# Side-chain edits in a minibinder against a NifU-like domain protein

The target is a NifU-like domain protein from Desulfuromonadia. The binding site spans a set of largely hydrophobic strands, the loops beside them and parts of nearby helices.

Target sequence: MAEIYSAKVWDHVRNPRNVGSLEDANVVVQAGDPTCGDAVLYFLRIEEDIVRDIKFLIKGCGAAIATSSVATELVMGKGLDEVMGLSDQIIAQALDGLPEEKMHCSNMAASALHAAVEQYRATVAGETKPL

The binder is a 64-residue minibinder that meets this site with two helices.

Starting sequence: HMSFYEQLAMMQMRFMRGLMRKLRRKIARLRKKAKKGSKRARRLMYRAIRILKLARNFYDLLAQ

Computed backbone of the complex, before any changes:
Amino acid sequence: MAEIYSAKVWDHVRNPRNVGSLEDANVVVQAGDPTCGDAVLYFLRIEEDIVRDIKFLIKGCGAAIATSSVATELVMGKGLDEVMGLSDQIIAQALDGLPEEKMHCSNMAASALHAAVEQYRATVAGETKPL
Amino acid sequence: HMSFYEQLAMMQMRFMRGLMRKLRRKIARLRKKAKKGSKRARRLMYRAIRILKLARNFYDLLAQ
Repeated sequence: MAEIYSAKVWDHVRNPRNVGSLEDANVVVQAGDPTCGDAVLYFLRIEEDIVRDIKFLIKGCGAAIATSSVATELVMGKGLDEVMGLSDQIIAQALDGLPEEKMHCSNMAASALHAAVEQYRATVAGETKPL
Repeated sequence: HMSFYEQLAMMQMRFMRGLMRKLRRKIARLRKKAKKGSKRARRLMYRAIRILKLARNFYDLLAQ
């Protein structure tokens, strides 16, 4: 287990960005990693296929906090195709690397945000509209 | 001496309690409008109910 995190990881642990919730969220997703008990809850407001606001809540280790936090910055203001392009590797690179044993935390964040896009797209495709 | 993680967990639980209170009030308001026939209010009410359910589940995870 590597206790040595980059300065960017420690910055996000000490000063996580976008912690909180959104009353006007139109997409909310939860993801967890049963391997270590981590869980993230993301609140998004998506309008015109753009992420207009994002907040998160997190239970987890320092890597889970940092990956969930930096992911909010990576997706703010982005189009949904860009969010679908987010990967565990991109998240880790934004933190100047993660120990290999912590890559599952960046995967949890990326997967959660992919699910948020899929949920939003399913809603706007009209299958949830009253027929 | 409270750890960084404990402080974060406690702060988040306070946010979650506030959120859940606001969602319950929002649901009650939307329910009244939905009873009057607003299809939009009904959609928003069900969304708020789903969000409240997710928030409660996550609160339980934070409570350890």

All structures and binding effects described here are computed, and none has been tested by experiment. Each round edits the current lead, the best design so far, and is judged against it.

## Round 1: A55M

Binder A55, in helix 2, has no consistent contact with the target. Methionine is predicted to leave binding about the same, so the starting design remains the lead. M55 reaches target F43, but binder L19 loses that same partner, suggesting that one contact merely replaces another.

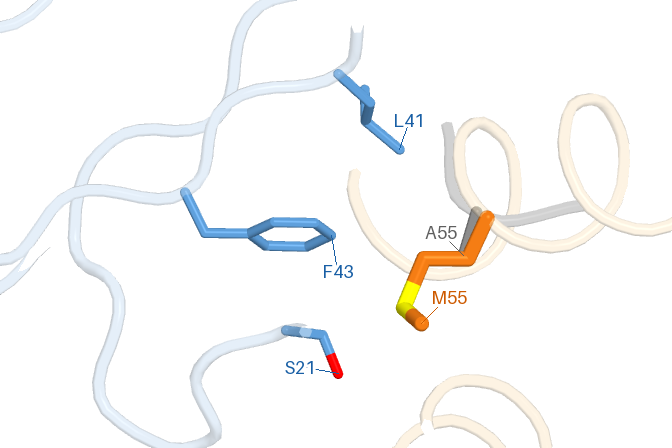
A55M, with the old side chain in gray, the new one in orange and target S21, L41 and F43 in blue. The close-ups each come from a single predicted structure, whose polar contacts are dashed; the text counts only contacts that most of the models share.

## Round 2: I51H

Binder I51, in helix 2, rests on target V28. Histidine is predicted to improve binding and is carried forward. H51 keeps that contact and adds target N26, while binder R43 gains a salt bridge and binder K22 loses one. A fairly compact polar side chain may suit this partly polar stretch of strand better than a purely hydrophobic one.

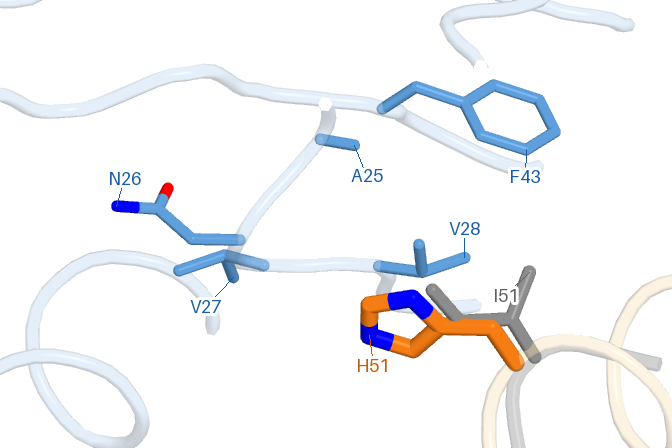
I51H beside target N26, V27 and V28.

## Round 3: L54H

Binder L54 also lies against target V28. Here histidine is predicted to impair binding, and leucine stays. H54 still touches the valine, but a polar ring is probably a poorer partner for it at this position.

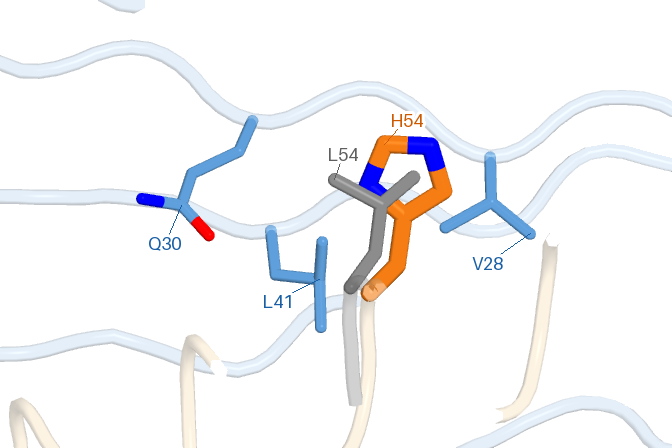
L54H with target V28, Q30 and L41.

## Round 4: F4W

Binder F4, early in helix 1, packs against target V13. Predicted binding changes little with tryptophan, and the current lead stands. W4 hydrogen-bonds to the backbone of target V13 and shifts its packing to target P16, so the gains may only offset the contact given up.

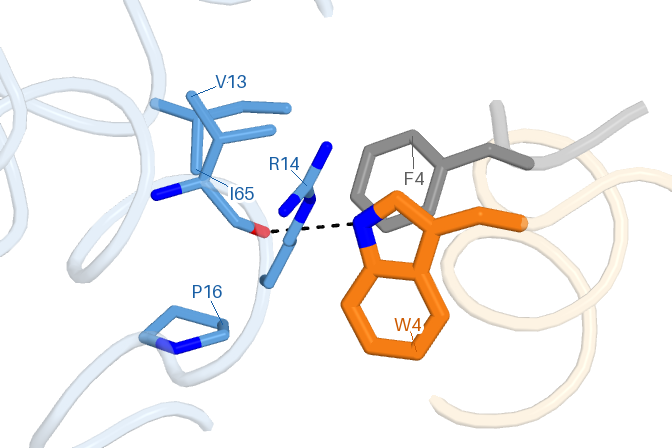
F4W near target V13, R14 and P16.

## Round 5: Y5H and L61G

Binder Y5 contacts target C61 and I65 and hydrogen-bonds to the backbone of target G62. Binder L61 hydrogen-bonds through its own backbone to target K59. The pair is predicted to have little effect on binding and is not kept. H5 only grazes the target, while G61 preserves the backbone bond, which needs no side chain. New contacts with target P34 and T35 may compensate for the lost tyrosine.

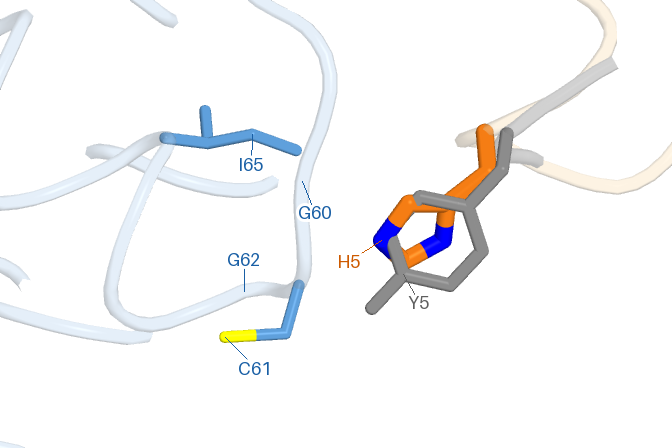
Y5H with target C61, G62 and I65.

## Round 6: H51R

Binder H51 sits against target N26 and V28. Arginine is predicted to impair binding, so histidine remains. R51 keeps target V28 but trades N26 for a hydrogen bond to the backbone of target A25. Binder L19 and K26 also lose interactions with target E23, and the long side chain may fit awkwardly beside this loop.

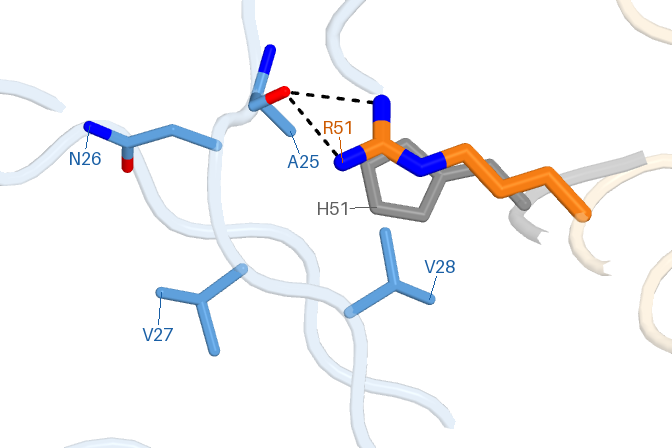
H51R alongside target A25, N26 and V28.

## Round 7: F15E

Binder F15, in helix 1, covers target loop residues V19 and G20. Replacing it with glutamate is predicted to improve binding, and this variant becomes the current lead. E15 lies against target G20 and S21 and hydrogen-bonds to both the backbone and the side chain of S21. The carboxylate probably satisfies loop donors that a phenyl ring cannot.

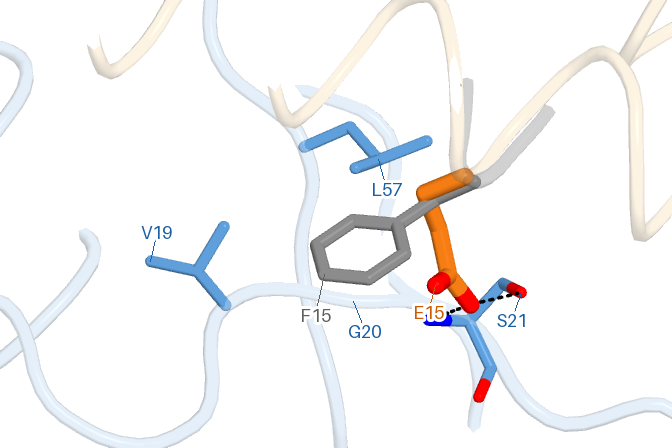
F15E beside target V19, G20 and S21.

## Round 8: R42K and L61I

Binder R42 has no lasting target contact, and binder L61 makes its backbone bond to target K59. Binding is predicted to stay much the same, and neither edit is retained. K42 finds no partner either. I61 keeps the bond and adds packing against target K59, apparently to little benefit.

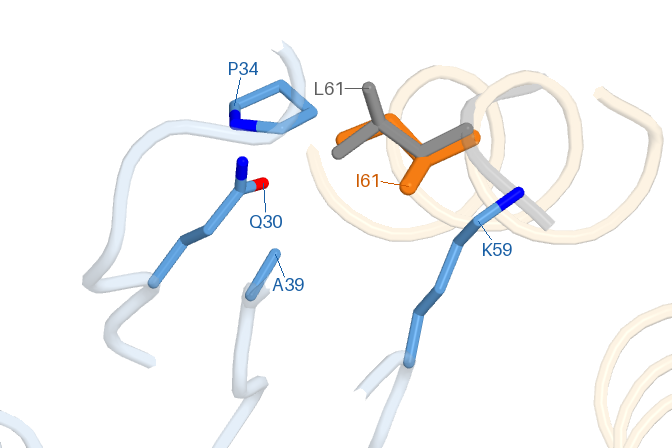
L61I near target P34, A39 and K59.

## Round 9: L19T and L62W

Binder L19 fits against target S21, E23 and F43, while binder L62 touches target K59. Together the edits are predicted to impair binding severely, and both are dropped. T19 hydrogen-bonds to target S21 but no longer reaches E23 or F43. W62 still meets target K59, yet the backbone bond from binder L61 disappears. Lost hydrophobic reach, crowding by tryptophan or both could be responsible.

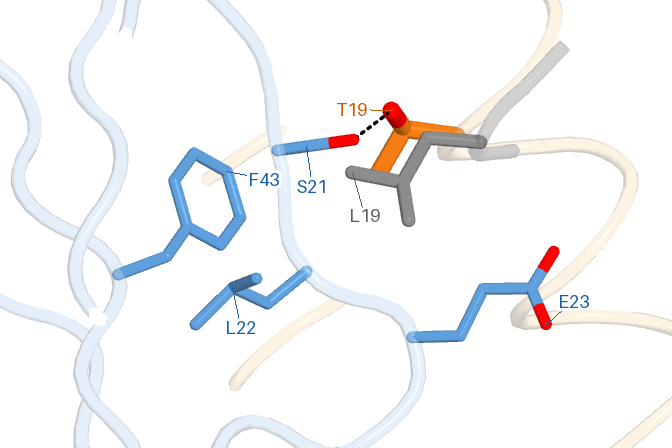
L19T with target S21, E23 and F43.

## Round 10: H51T and F58L

Binder H51 contacts target N26 and V28, and binder F58 spreads across target Q30, A39, V40, L41, L57 and I58. No clear change in binding is predicted, so the current lead holds. T51 retains only target V28, while L58 keeps target A39, L41, L57 and I58. Covering this hydrophobic center may be sufficient, and the contact with target N26 appears dispensable in this combination.

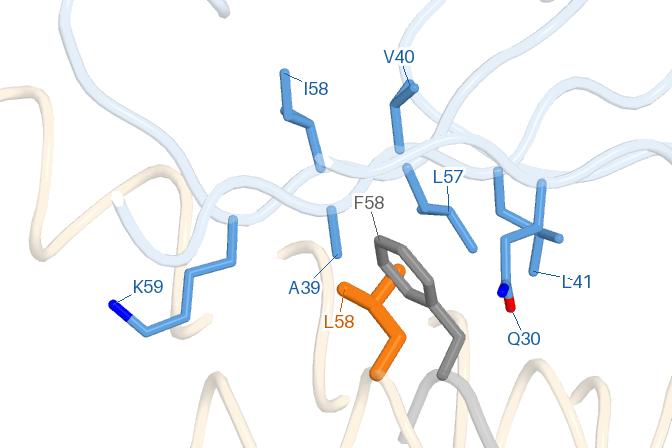
F58L over target A39, L41, L57 and I58.

## Round 11: F58M

Binder F58, with its broad footprint on the target strands, now changes alone. Methionine is predicted to leave binding essentially unchanged and is not adopted. M58 gives up target Q30 and V40, holds the same hydrophobic center as leucine and adds target K59. An aromatic ring seems unnecessary here.

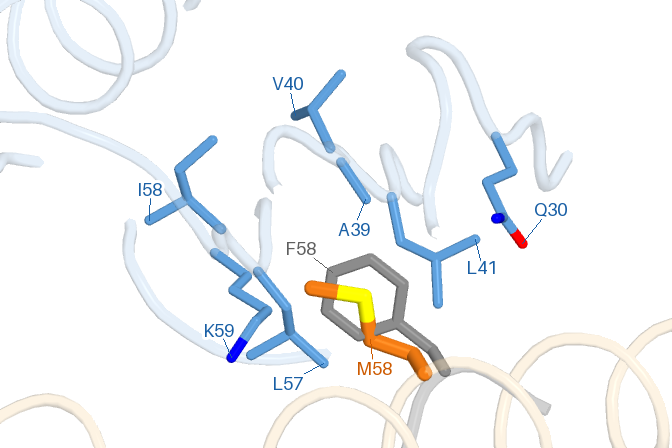
F58M among target A39, L41, L57, I58 and K59.

## Round 12: R42Y

Binder R42, in helix 2, has no regular partner on the target. Tyrosine makes little difference to predicted binding, and arginine stays. Y42 also forms no stable contact, consistent with a position outside the interface.

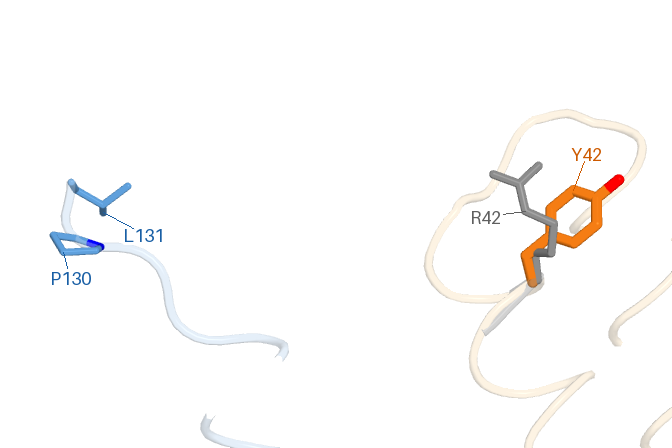
R42Y with target P130 and L131.

## Round 13: E15L and L23R

Binder E15 hydrogen-bonds to target S21, whereas binder L23 has no persistent contact. The combination is predicted to impair binding and is set aside. L15 loses the hydrogen bonds and only brushes target G20. R23 bonds to the backbone of target E23, but binder K26 stops doing so. The loss at target S21 is a likely cause, although this round cannot separate the edits.

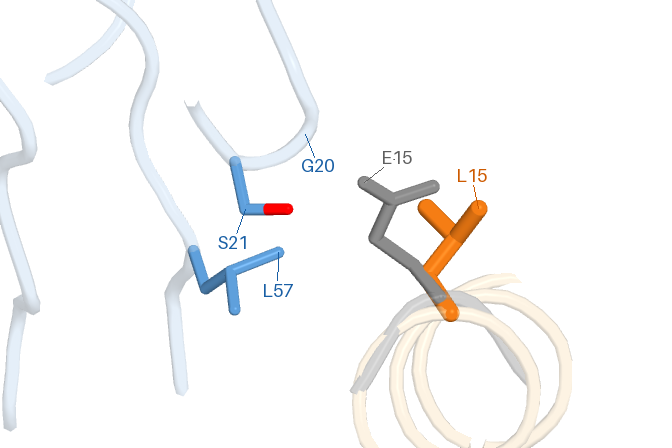
E15L near target G20, S21 and L57.

## Round 14: R47H and Q64Y

Binder R47 leans on target N26, and the binder's terminal Q64 lightly touches target K59. These edits are predicted to impair binding, leaving the current lead in place. H47 leaves target N26 and only skims target T123, while Y64 remains marginal. Binder K26 also loses its hydrogen bond. Histidine may be too short for position 47, but a cost from Y64 cannot be excluded.

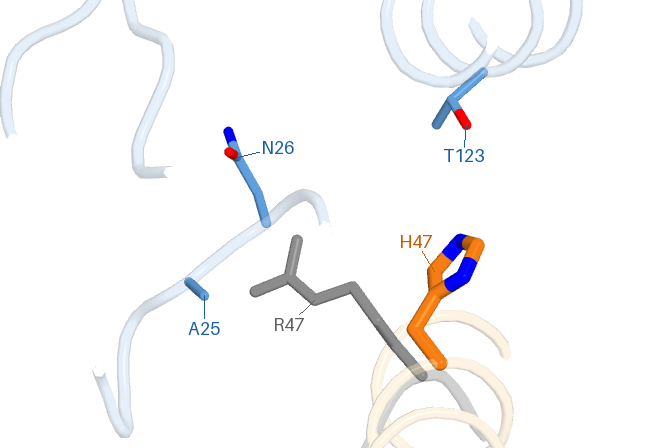
R47H with target A25, N26 and T123.

## Round 15: E15Y

Binder E15 rests on target G20 and hydrogen-bonds to target S21. Tyrosine is predicted to impair binding, so glutamate is kept. Y15 lies on target V19 and G20, as phenylalanine does in the starting design, without bonding to S21. This single edit supports the inference that the glutamate's hydrogen bonds matter more than aromatic packing.

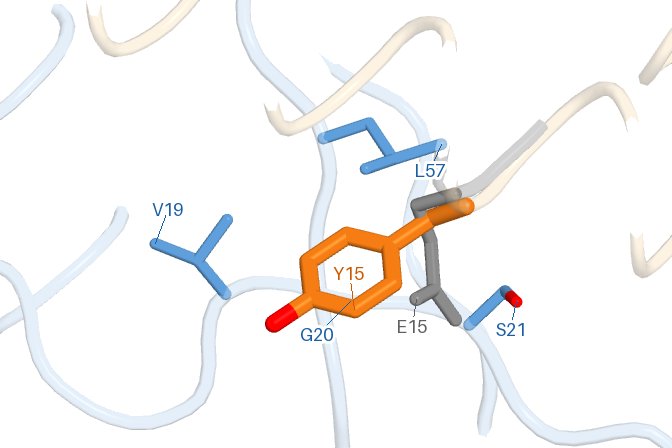
E15Y beside target V19, G20 and S21.

## Round 16: L19V and K26H

Binder L19 contacts target S21, E23 and F43, and binder K26 lies along target E23 and bonds to its backbone. The paired change is predicted to impair binding and is discarded. V19 scarcely reaches the target, and H26 holds no contact. Both side chains are probably too short for the original interactions, though their separate costs are unknown.

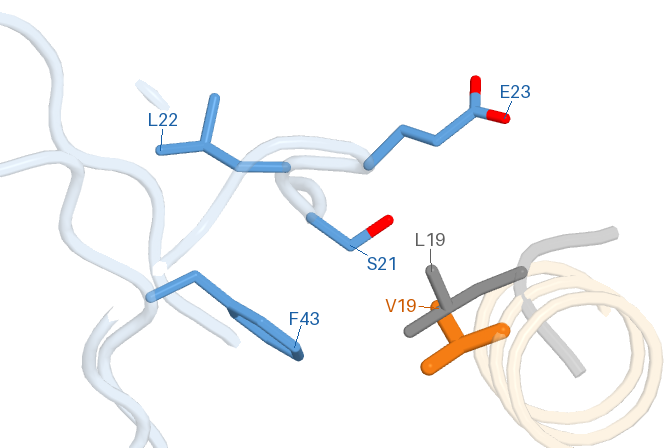
L19V near target S21, E23 and F43.

## Round 17: F4Y and M16L

Binder F4 sits on target V13, and binder M16 on target L57. The two edits are predicted to improve binding, and both enter the current lead. Y4 adds a hydrogen bond to the backbone of target V13 and, unlike tryptophan, keeps packing against that residue. L16 maintains the contact with target L57. The gain could come from tyrosine's combined interactions, from the less flexible leucine or from both.

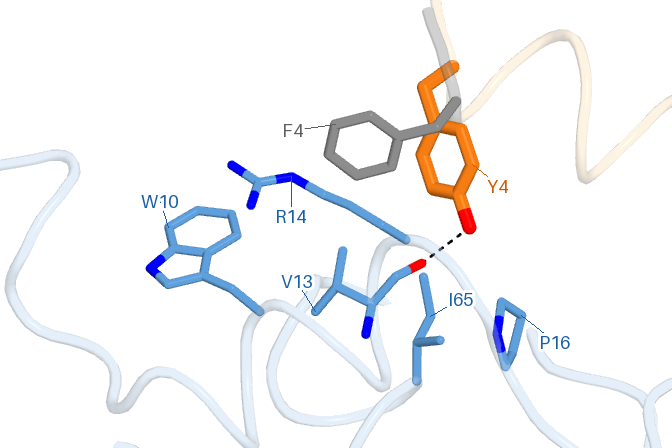
F4Y with target V13, R14 and P16.

## The resulting design

The round 17 design is the best of the series. It carries F4Y, F15E, M16L and I51H, which together are predicted to improve binding greatly over the start, and its interface is modeled with confidence.

Final sequence: HMSYYEQLAMMQMRELRGLMRKLRRKIARLRKKAKKGSKRARRLMYRAIRHLKLARNFYDLLAQ

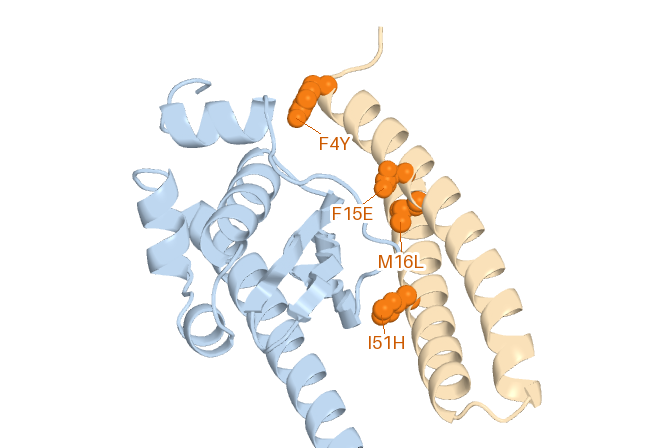
The whole complex, with the target in pale blue, the binder in pale orange and side chains that differ from the start as orange spheres.

## What the target favors in a binder

Over the target's strands, the predictions favor hydrophobic side chains. Binder position 58 covers target A39, L41, L57 and I58, with phenylalanine and methionine comparable and leucine tolerated in a paired edit. Binder L16 meets target L57, and leucine is preferred to histidine at binder position 54, against target V28. Binder position 51 favors histidine over isoleucine or arginine, suggesting a need for modest size and some polarity.

Around that center, the predictions favor hydrogen bonds combined with packing. The clearest case is binder E15 at target S21, where aromatic residues fare worse. Binder Y4 at target V13 and binder K26 at target E23 fit the same pattern, though only paired edits support them. Binder Q12 similarly engages target I58 but is never varied.

The models argue against shortening binder L19, K26 or R47 and against enlarging binder L62, with the caution that each change is tested alongside another. The substitutions tried at binder positions 42, 55 and 61 bring no predicted gain, even when they add a contact.